# Shaping a minibinder for SpoOM, swap by swap

A tyrosine stands out on one strand of our target, sporulation protein SpoOM from Bacillaceae, offering both a ring to lean on and a hydroxyl for hydrogen bonding. The site around it includes a leucine patch, a loop with an arginine beside a proline, and a cluster of charged side chains. Facing it is a 90-residue minibinder. Every structure and binding outcome here comes from a prediction model, not from measurement.

Target sequence, possibly one domain of the protein: MLLRKMMSKVGVGSAHVDLVLDKSLWRQGDRIQGTVHIYGGTVEQRIERLDMELVQKTIENGKELDDIVAVIPAAGAFSIKPNEKKEIPFSYTIPETLPPSRPGRSYRFITRLQIEDAVDTLDFDYVQILPKK

Starting binder: QKGYFVVIQKTIEGEDGKKYTVLLEFDPEDPPAIIGGIKYYPVPLSIYDEENTVVAFEVIMIPSEELTEEQKKKVIKKAKKMLKEALEAQ

In silico complex, binder last:
């Protein structure tokens, strides 16, 4: 069952995407696993690209810094029909050197469905990264 | 436009006698959710031990960027339950 967080940035009637991870707490060195769900909108659309980015957000003295620490391509160009569903398996191995989550350092996957002649559709998934054992 | 800010930061005591930090952070880059025609904000609720390692985590839905004191008390009560469950699983 998908969590209600699929209320991401989606154009009216457009295709949308939802990354569902097997869990939200992972350790350095773990292989994150999940599924990308892609849903057609009300009309047929051409998808140019589907990517995930792991973004580290660091807060220091009230200043925010976003850093893309990984890019995971999931699919190239394809078409999706109205109400069509597609699923793509997702995995990503966390580097053992990636700093663990702490107050002021957080991680999220941003999933981007790049749609021809429409605004991109985004999905956001928080993850926490624990120190390796 | 607002940037990131802390909605809740509070120290709580676990049943193990140790202190933990409850943190609820709002990020305006996260899109809101619409449930039954009502806008909600998905925000991470995290609990950290004294070494700043996360021991419990859940994304919760809040109805606005600012919470009343009553709403904050409810989030803290949930956080205490989350911590209790995390410590029991160790």
């Amino acid at each position: 069952m998908l969590l209600r967080k699929m209320m991401s940035k989606v154009g009216v009637g457009s295709a949308h995407v939802d990354l569902v991870l097997d869990k939200s707490l992972w350790r350095q060195g773990d292989r994150i696993q999940g599924t990308v769900h892609i849903y057609g909108g009300t009309v047929e659309q051409r998808i140019e690209r589907l990517d995930m980015e792991l973004v580290q957000k660091t807060i220091e003295n009230g200043k925010e810094l976003d850093d893309i620490v990984a890019v995971i391509p999931a699919a190239g160009a394809f078409s999706i029909k109205p109400n069509e569903k597609k699923e793509i398996p997702f995995s990503y191995t966390i580097p053992e050197t990636l700093p663990p989550s702490r107050p002021g350092r957080s991680y999220r996957f941003i999933t981007r469905l790049q749609i021809e002649d429409a605004v991109d559709t985004l999905d956001f998934d928080y993850v926490q990264i624990l120190p390796k054992k | 436009q607002k940037g990131y800010f802390v909605v809740i930061q509070k120290t709580i005591e676990g049943e193990d006698g140790k202190k933990y930090t409850v943190l609820l952070e709002f990020d305006p880059e996260d899109p809101p959710a619409i449930i039954g025609g009502i806008k909600y904000y998905p925000v991470p609720l995290s609990i950290y031990d004294e070494e700043n390692t996360v021991v419990a985590f859940e994304v919760i839905m809040i109805p606005s960027e600012e919470l009343t004191e009553e709403q904050k008390k409810k989030v803290i009560k949930k956080a205490k339950k989350m911590l209790k469950e995390a410590l029991e699983a160790q």

That tyrosine is the target's Y126, and at the start the binder's D30, P44, F57 and V59 gather around it. Binder V54 lies against target L25, Q128 and L130, while binder Y48 rests on the loop carrying target R102 and P103.

In each round, a script makes one or more swaps in the best binder so far, which we call the reference.

## Round 1: Y48R

With Y48R, the binder is predicted to bind far more weakly. The tyrosine, on its fourth strand, lies against target R102 and P103, whereas the arginine version cannot be placed reliably on the target. The likely trouble is that a flat ring disappears and a positive charge arrives beside the target's own arginine.

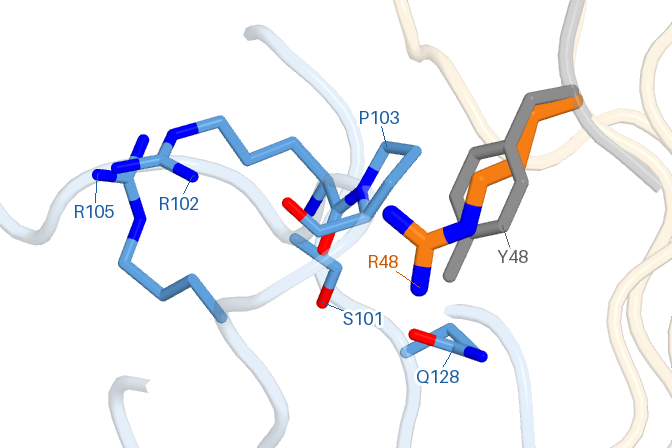
Y48R laid onto the earlier pose near target R102 and P103, with the old side chain gray, the new one orange and target residues blue. The close-ups each come from a single predicted structure, whose polar contacts are dashed; the text follows the consensus of the predictions, so the two can differ.

## Round 2: L23P/D30R/P44R

L23P/D30R/P44R scores far below the reference, and the model finds no convincing complex. Before the swaps, binder L23 touches target P103 and binder P44 touches target Y126. Loop residue D30 hydrogen-bonds to that tyrosine and forms a salt bridge with target R108.

Proline could disrupt the binder's second strand, arginine at 30 could repel the former partner, and arginine at 44 could crowd the tyrosine. This round cannot separate those possibilities.

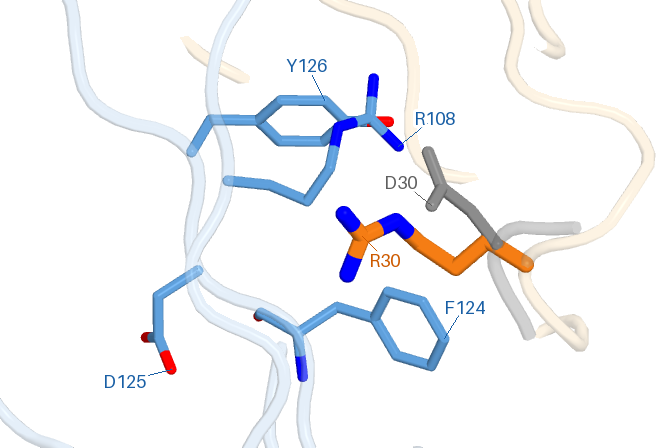
D30R laid onto the earlier pose, near target R108, F124 and Y126.

## Round 3: Y48F

The predicted effect of Y48F is positive, making this the new reference. Phenylalanine keeps the contacts with target R102 and P103. Elsewhere, binder F57 picks up target V127, and binder D30 stops packing against target Y126.

Only a hydroxyl has gone, so the ring appears to be the useful part. Aromatic faces commonly sit well against proline and along arginine side chains.

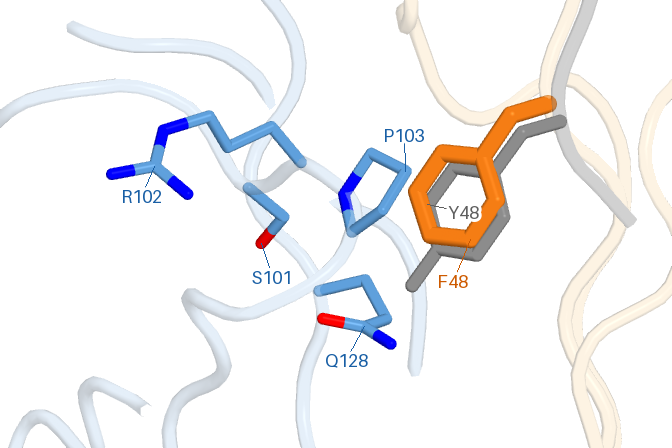
Y48F beside target S101, R102, P103 and Q128.

## Round 4: N52E

N52E scores about level with the reference and is not kept. Asparagine and glutamate both touch target P103 from this binder loop. One might expect the acid to pair with nearby target R102, but no salt bridge appears.

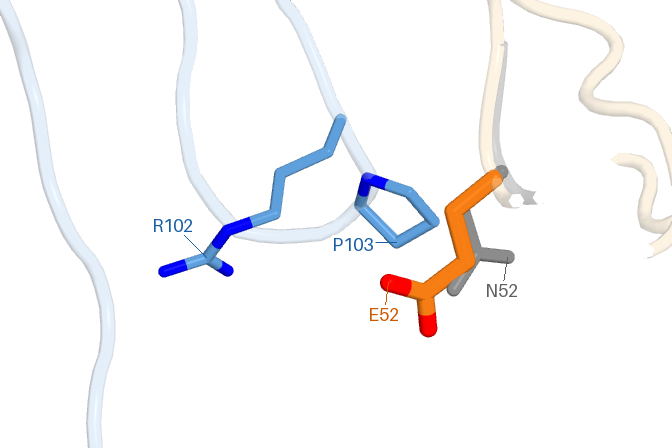
N52E beside target R102 and P103.

## Round 5: E29S

By the model, E29S leaves the binder about as likely to bind, so the reference stands. This loop glutamate pairs with target K57 in the starting design but has no consistent partner in the reference. Serine only grazes target R108, which suggests there is little at stake in the exchange.

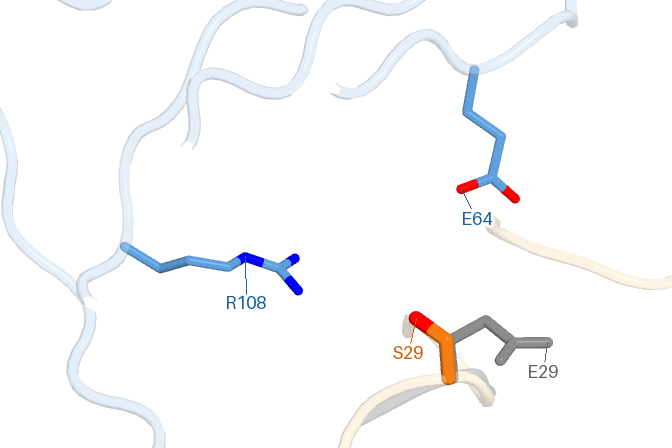
E29S with target E64 and R108.

## Round 6: E25V

The E25V variant is predicted to bind more weakly and is dropped. On the binder's second strand, glutamate just brushes target G104, and valine makes similarly faint contact with target I59. These contacts do not explain the loss.

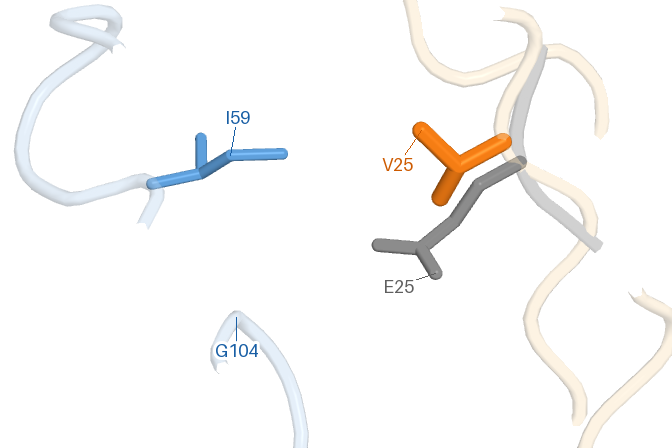
E25V with target I59 and G104.

## Round 7: I35R/F48I/V54A

Together, I35R/F48I/V54A have a large negative predicted effect, leaving no dependable binding arrangement. Binder I35, on the third strand, has no regular target contact to lose. F48I, however, removes the ring from target R102 and P103, and V54A shortens the loop side chain covering target L25, Q128 and L130. Thinning both patches is a plausible cause, though no swap is isolated.

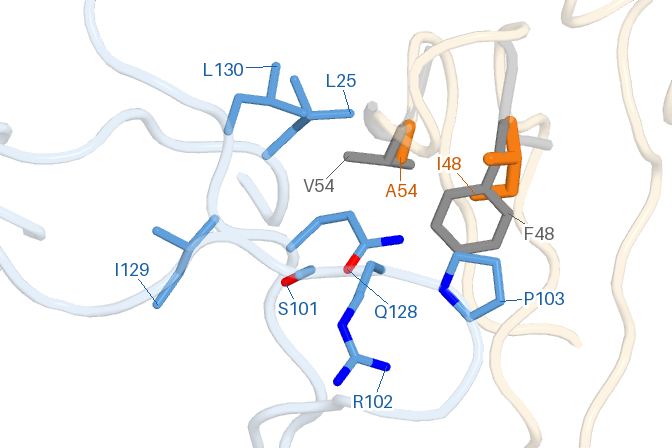
V54A and F48I with target L25, R102, P103, Q128 and L130.

## Round 8: Q9K/V43H/N52E

Q9K/V43H/N52E scores above the reference, and all three swaps carry forward. Binder strand positions 9 and 43 have no lasting target contact before or after, and position 52 still touches target P103.

The binder shifts, bringing its Y4 against target K57 and its D30 back against target Y126. Binder D27 moves away from the like charge of target E64 but loses its salt bridge to target K57, and binder D30 loses its bridge to target R108. Since N52E alone is neutral in round 4, the gain probably involves the other swaps or the combination.

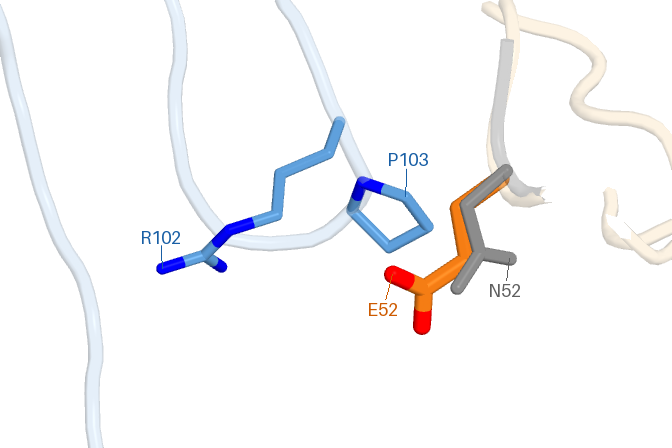
N52E, one of this round's swaps, near target R102 and P103.

## Round 9: P31L/P32M/S46G

The model rates P31L/P32M/S46G far less likely to bind and cannot settle on a placement. In the reference, binder P31 touches target F124, binder P32 has no regular partner, and binder S46 hydrogen-bonds to target Q128 from the fourth strand. Glycine removes the serine hydroxyl and tends to destabilize strands, while replacing adjacent prolines may loosen their loop. Either could contribute.

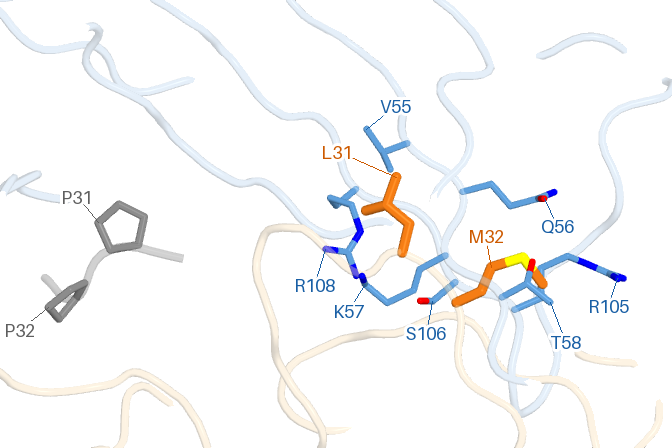
P31L and P32M laid onto the earlier pose, with target residues including K57, S106 and R108.

## Round 10: F48A

F48A scores far below the reference. A methyl group replaces the ring lying on target R102 and P103, and no trustworthy complex emerges. Alanine adds no charge, so this result points to the lost packing surface itself, which may also account for much of the drop with arginine in round 1.

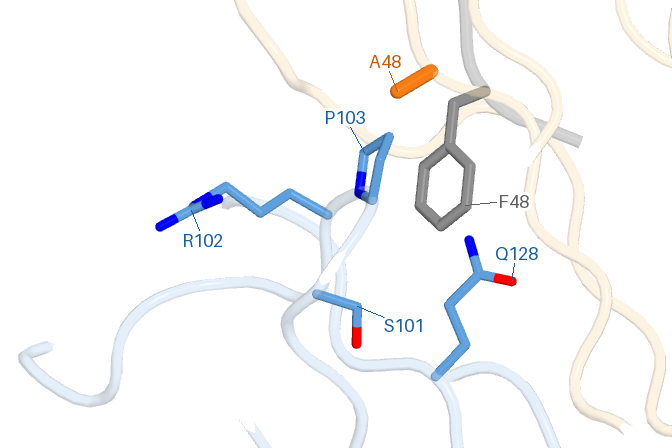
F48A beside target S101, R102, P103 and Q128.

## Round 11: P28S/I47V/T53V

With P28S/I47V/T53V, the binder is predicted to bind more tightly and becomes the reference. Its loop position 28 and strand position 47 make no sustained target contact in either form. At loop position 53, threonine skims target L130 and P131, whereas the similarly shaped but nonpolar valine settles against that proline.

This looks like a better chemical match, but the swaps come together and the whole pose moves. Salt bridges return from binder D27 to target K57 and from binder D30 to target R108. Meanwhile, D27 loses target R108 and nears target E64 again, and binder Y4 loses its backbone hydrogen bond to that glutamate.

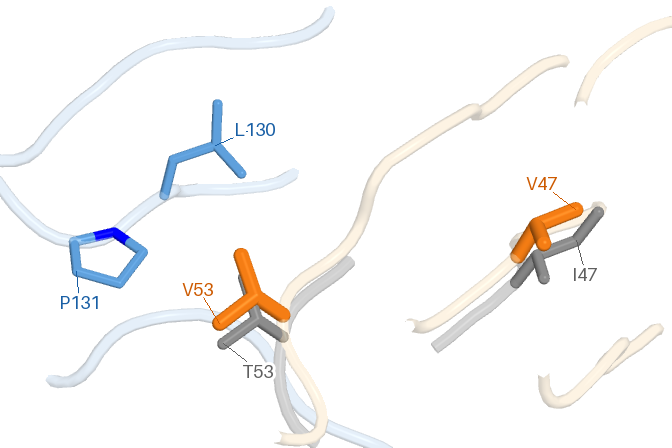
T53V and I47V with target L130 and P131.

## Round 12: E29L/F57Y/V59M

The predicted effect of E29L/F57Y/V59M is strongly negative. On the binder's fifth strand, F57 spans target S24, L25, Y126, V127 and Q128, but tyrosine keeps only S24 and Q128. Methionine at 59 still touches target Y126. Leucine at 29 removes a like charge near target E64 and finds no partner.

As the pose shifts, binder P42 loses target Y126, binder V54 loses target L25, and binder S46 loses its hydrogen bond to target Q128. The added hydroxyl or the longer methionine may be hard to fit into this closely packed patch.

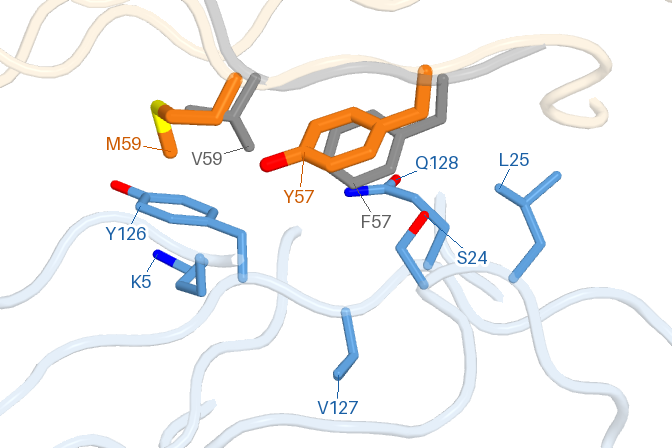
F57Y and V59M with target S24, L25, Y126, V127 and Q128.

## Round 13: D27V

D27V makes binding less likely, by the model, and is set aside. On the binder's second strand, aspartate forms a salt bridge with target K57, while valine can only lean on that lysine. Binder Y4 regains its backbone hydrogen bond to target E64, and binder P42 leaves target Y126. The charge pair seems worth having, even though it puts the aspartate near the target's acidic E64.

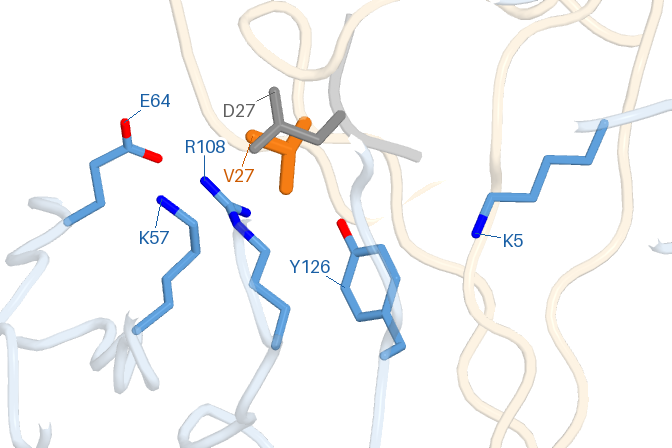
D27V with target K57, E64, R108 and Y126.

## Round 14: P31E

P31E scores above the reference and is carried forward. The loop proline touches target F124, while glutamate has no stable target contact. The binder repositions so that its Y4 hydrogen-bonds to target S106 and regains the backbone bond to target E64, and its D27 moves clear of that glutamate. In exchange, binder D30 loses its salt bridge to target R108, and binder P42 loses target Y126.

The benefit therefore looks indirect, perhaps arising from a loop that lets the binder sit differently. It also suggests that losing this proline is not enough to explain round 9.

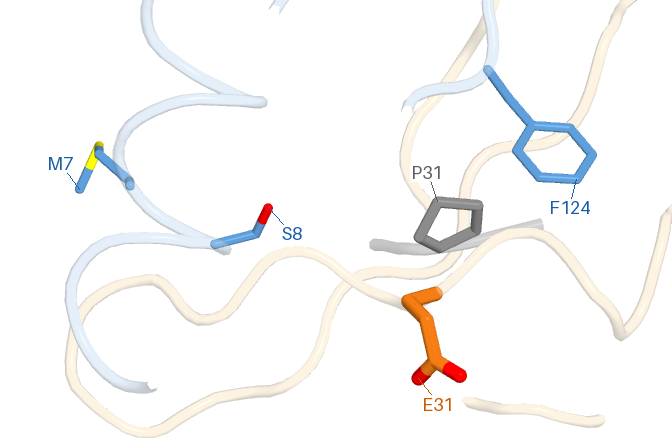
P31E with target M7, S8 and F124.

## Round 15: A33R/V54E/V59A

Much weaker binding is predicted for A33R/V54E/V59A, with no reliable docked structure. Binder A33, on the third strand, has no consistent contact beforehand. V54E puts a charge where valine meets target L25, Q128 and L130, and V59A trims a side chain resting on target Y126. Burying an acid against leucines is usually costly, so V54E is a reasonable suspect, though it is not tested alone.

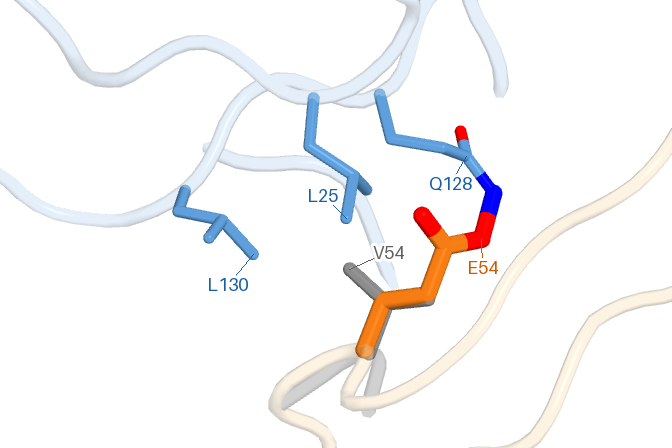
V54E with target L25, Q128 and L130.

## Round 16: Y4N/E25T/F48W

Y4N/E25T/F48W scores below the reference and is not kept. On the binder's first strand, asparagine retains target K57, I59 and the backbone bond to E64, but loses the packing against E64 and the hydrogen bond to target S106. Threonine at 25 gives up a faint touch on that serine. Tryptophan at 48 keeps target R102 and P103 and adds S101.

The pose shifts, and binder E29 and D30 both bridge to target R108, although E29 also nears the like charge of target D66. Binder D30 loses target F124, binder V54 loses target L25, and binder S46 loses its bond to target Q128. The new contacts apparently fail to offset the losses, but no single swap can be blamed.

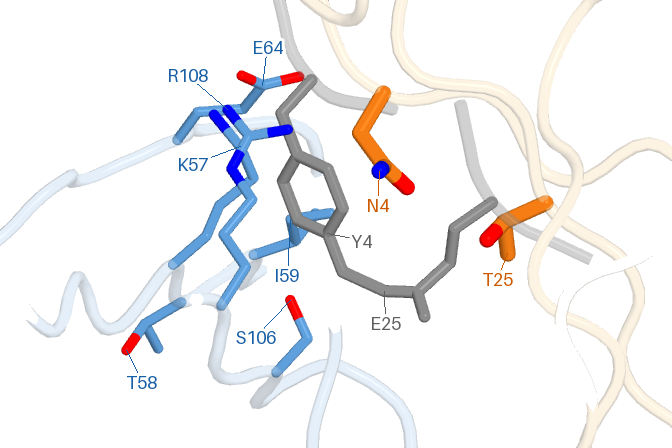
Y4N and E25T with target K57, I59, E64, S106 and R108.

## The resulting design

The best design is the one from round 14, which carries Q9K/P28S/P31E/V43H/I47V/Y48F/N52E/T53V. It scores far above the starting binder, and the model is confident in its interface.

Final binder: QKGYFVVIKKTIEGEDGKKYTVLLEFDSEDEPAIIGGIKYYPHPLSVFDEEEVVVAFEVIMIPSEELTEEQKKKVIKKAKKMLKEALEAQ

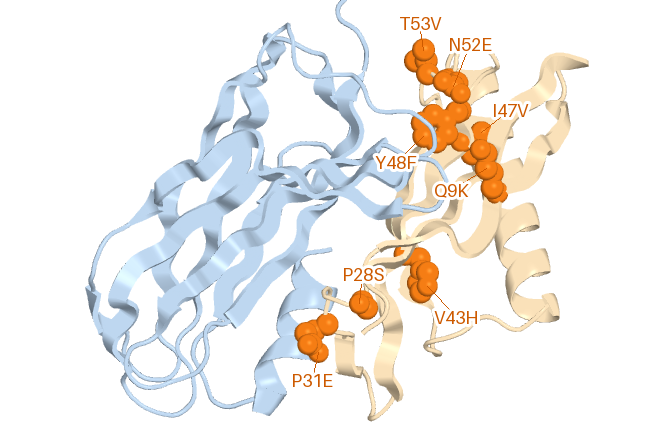
The whole final complex, with the target pale blue, the binder pale orange and side chains that differ from the start as orange spheres.

## What this target wants

The predictions favor a closely fitted, largely nonpolar binder face, with F57, V59 and P44 around target Y126, and V54 against target L25 and L130. The clearest preference is for an aromatic ring at binder position 48, against target R102 and P103, where phenylalanine scores above tyrosine. Binder L23 also meets that proline, and V53 rests on target P131. Apart from position 48, evidence for these residues comes from contacts and grouped swaps.

Around that face, the model favors an acid at binder position 27, facing target K57 and R108, and glutamate over valine at binder position 25. The best design also has hydrogen bonds from binder Y4 to target E64 and S106, from binder D30 to target Y126, and from binder S46 to target Q128. Binder position 31 does better as glutamate than proline, seemingly by changing the pose.

The predictions argue most directly against arginine or alanine at binder position 48 and valine at 27. More tentatively, they discourage proline at 23, arginine at 30 or 44, glycine at 46, shrinking or charging V54, and altering the fit of F57 and V59 around the target's tyrosine.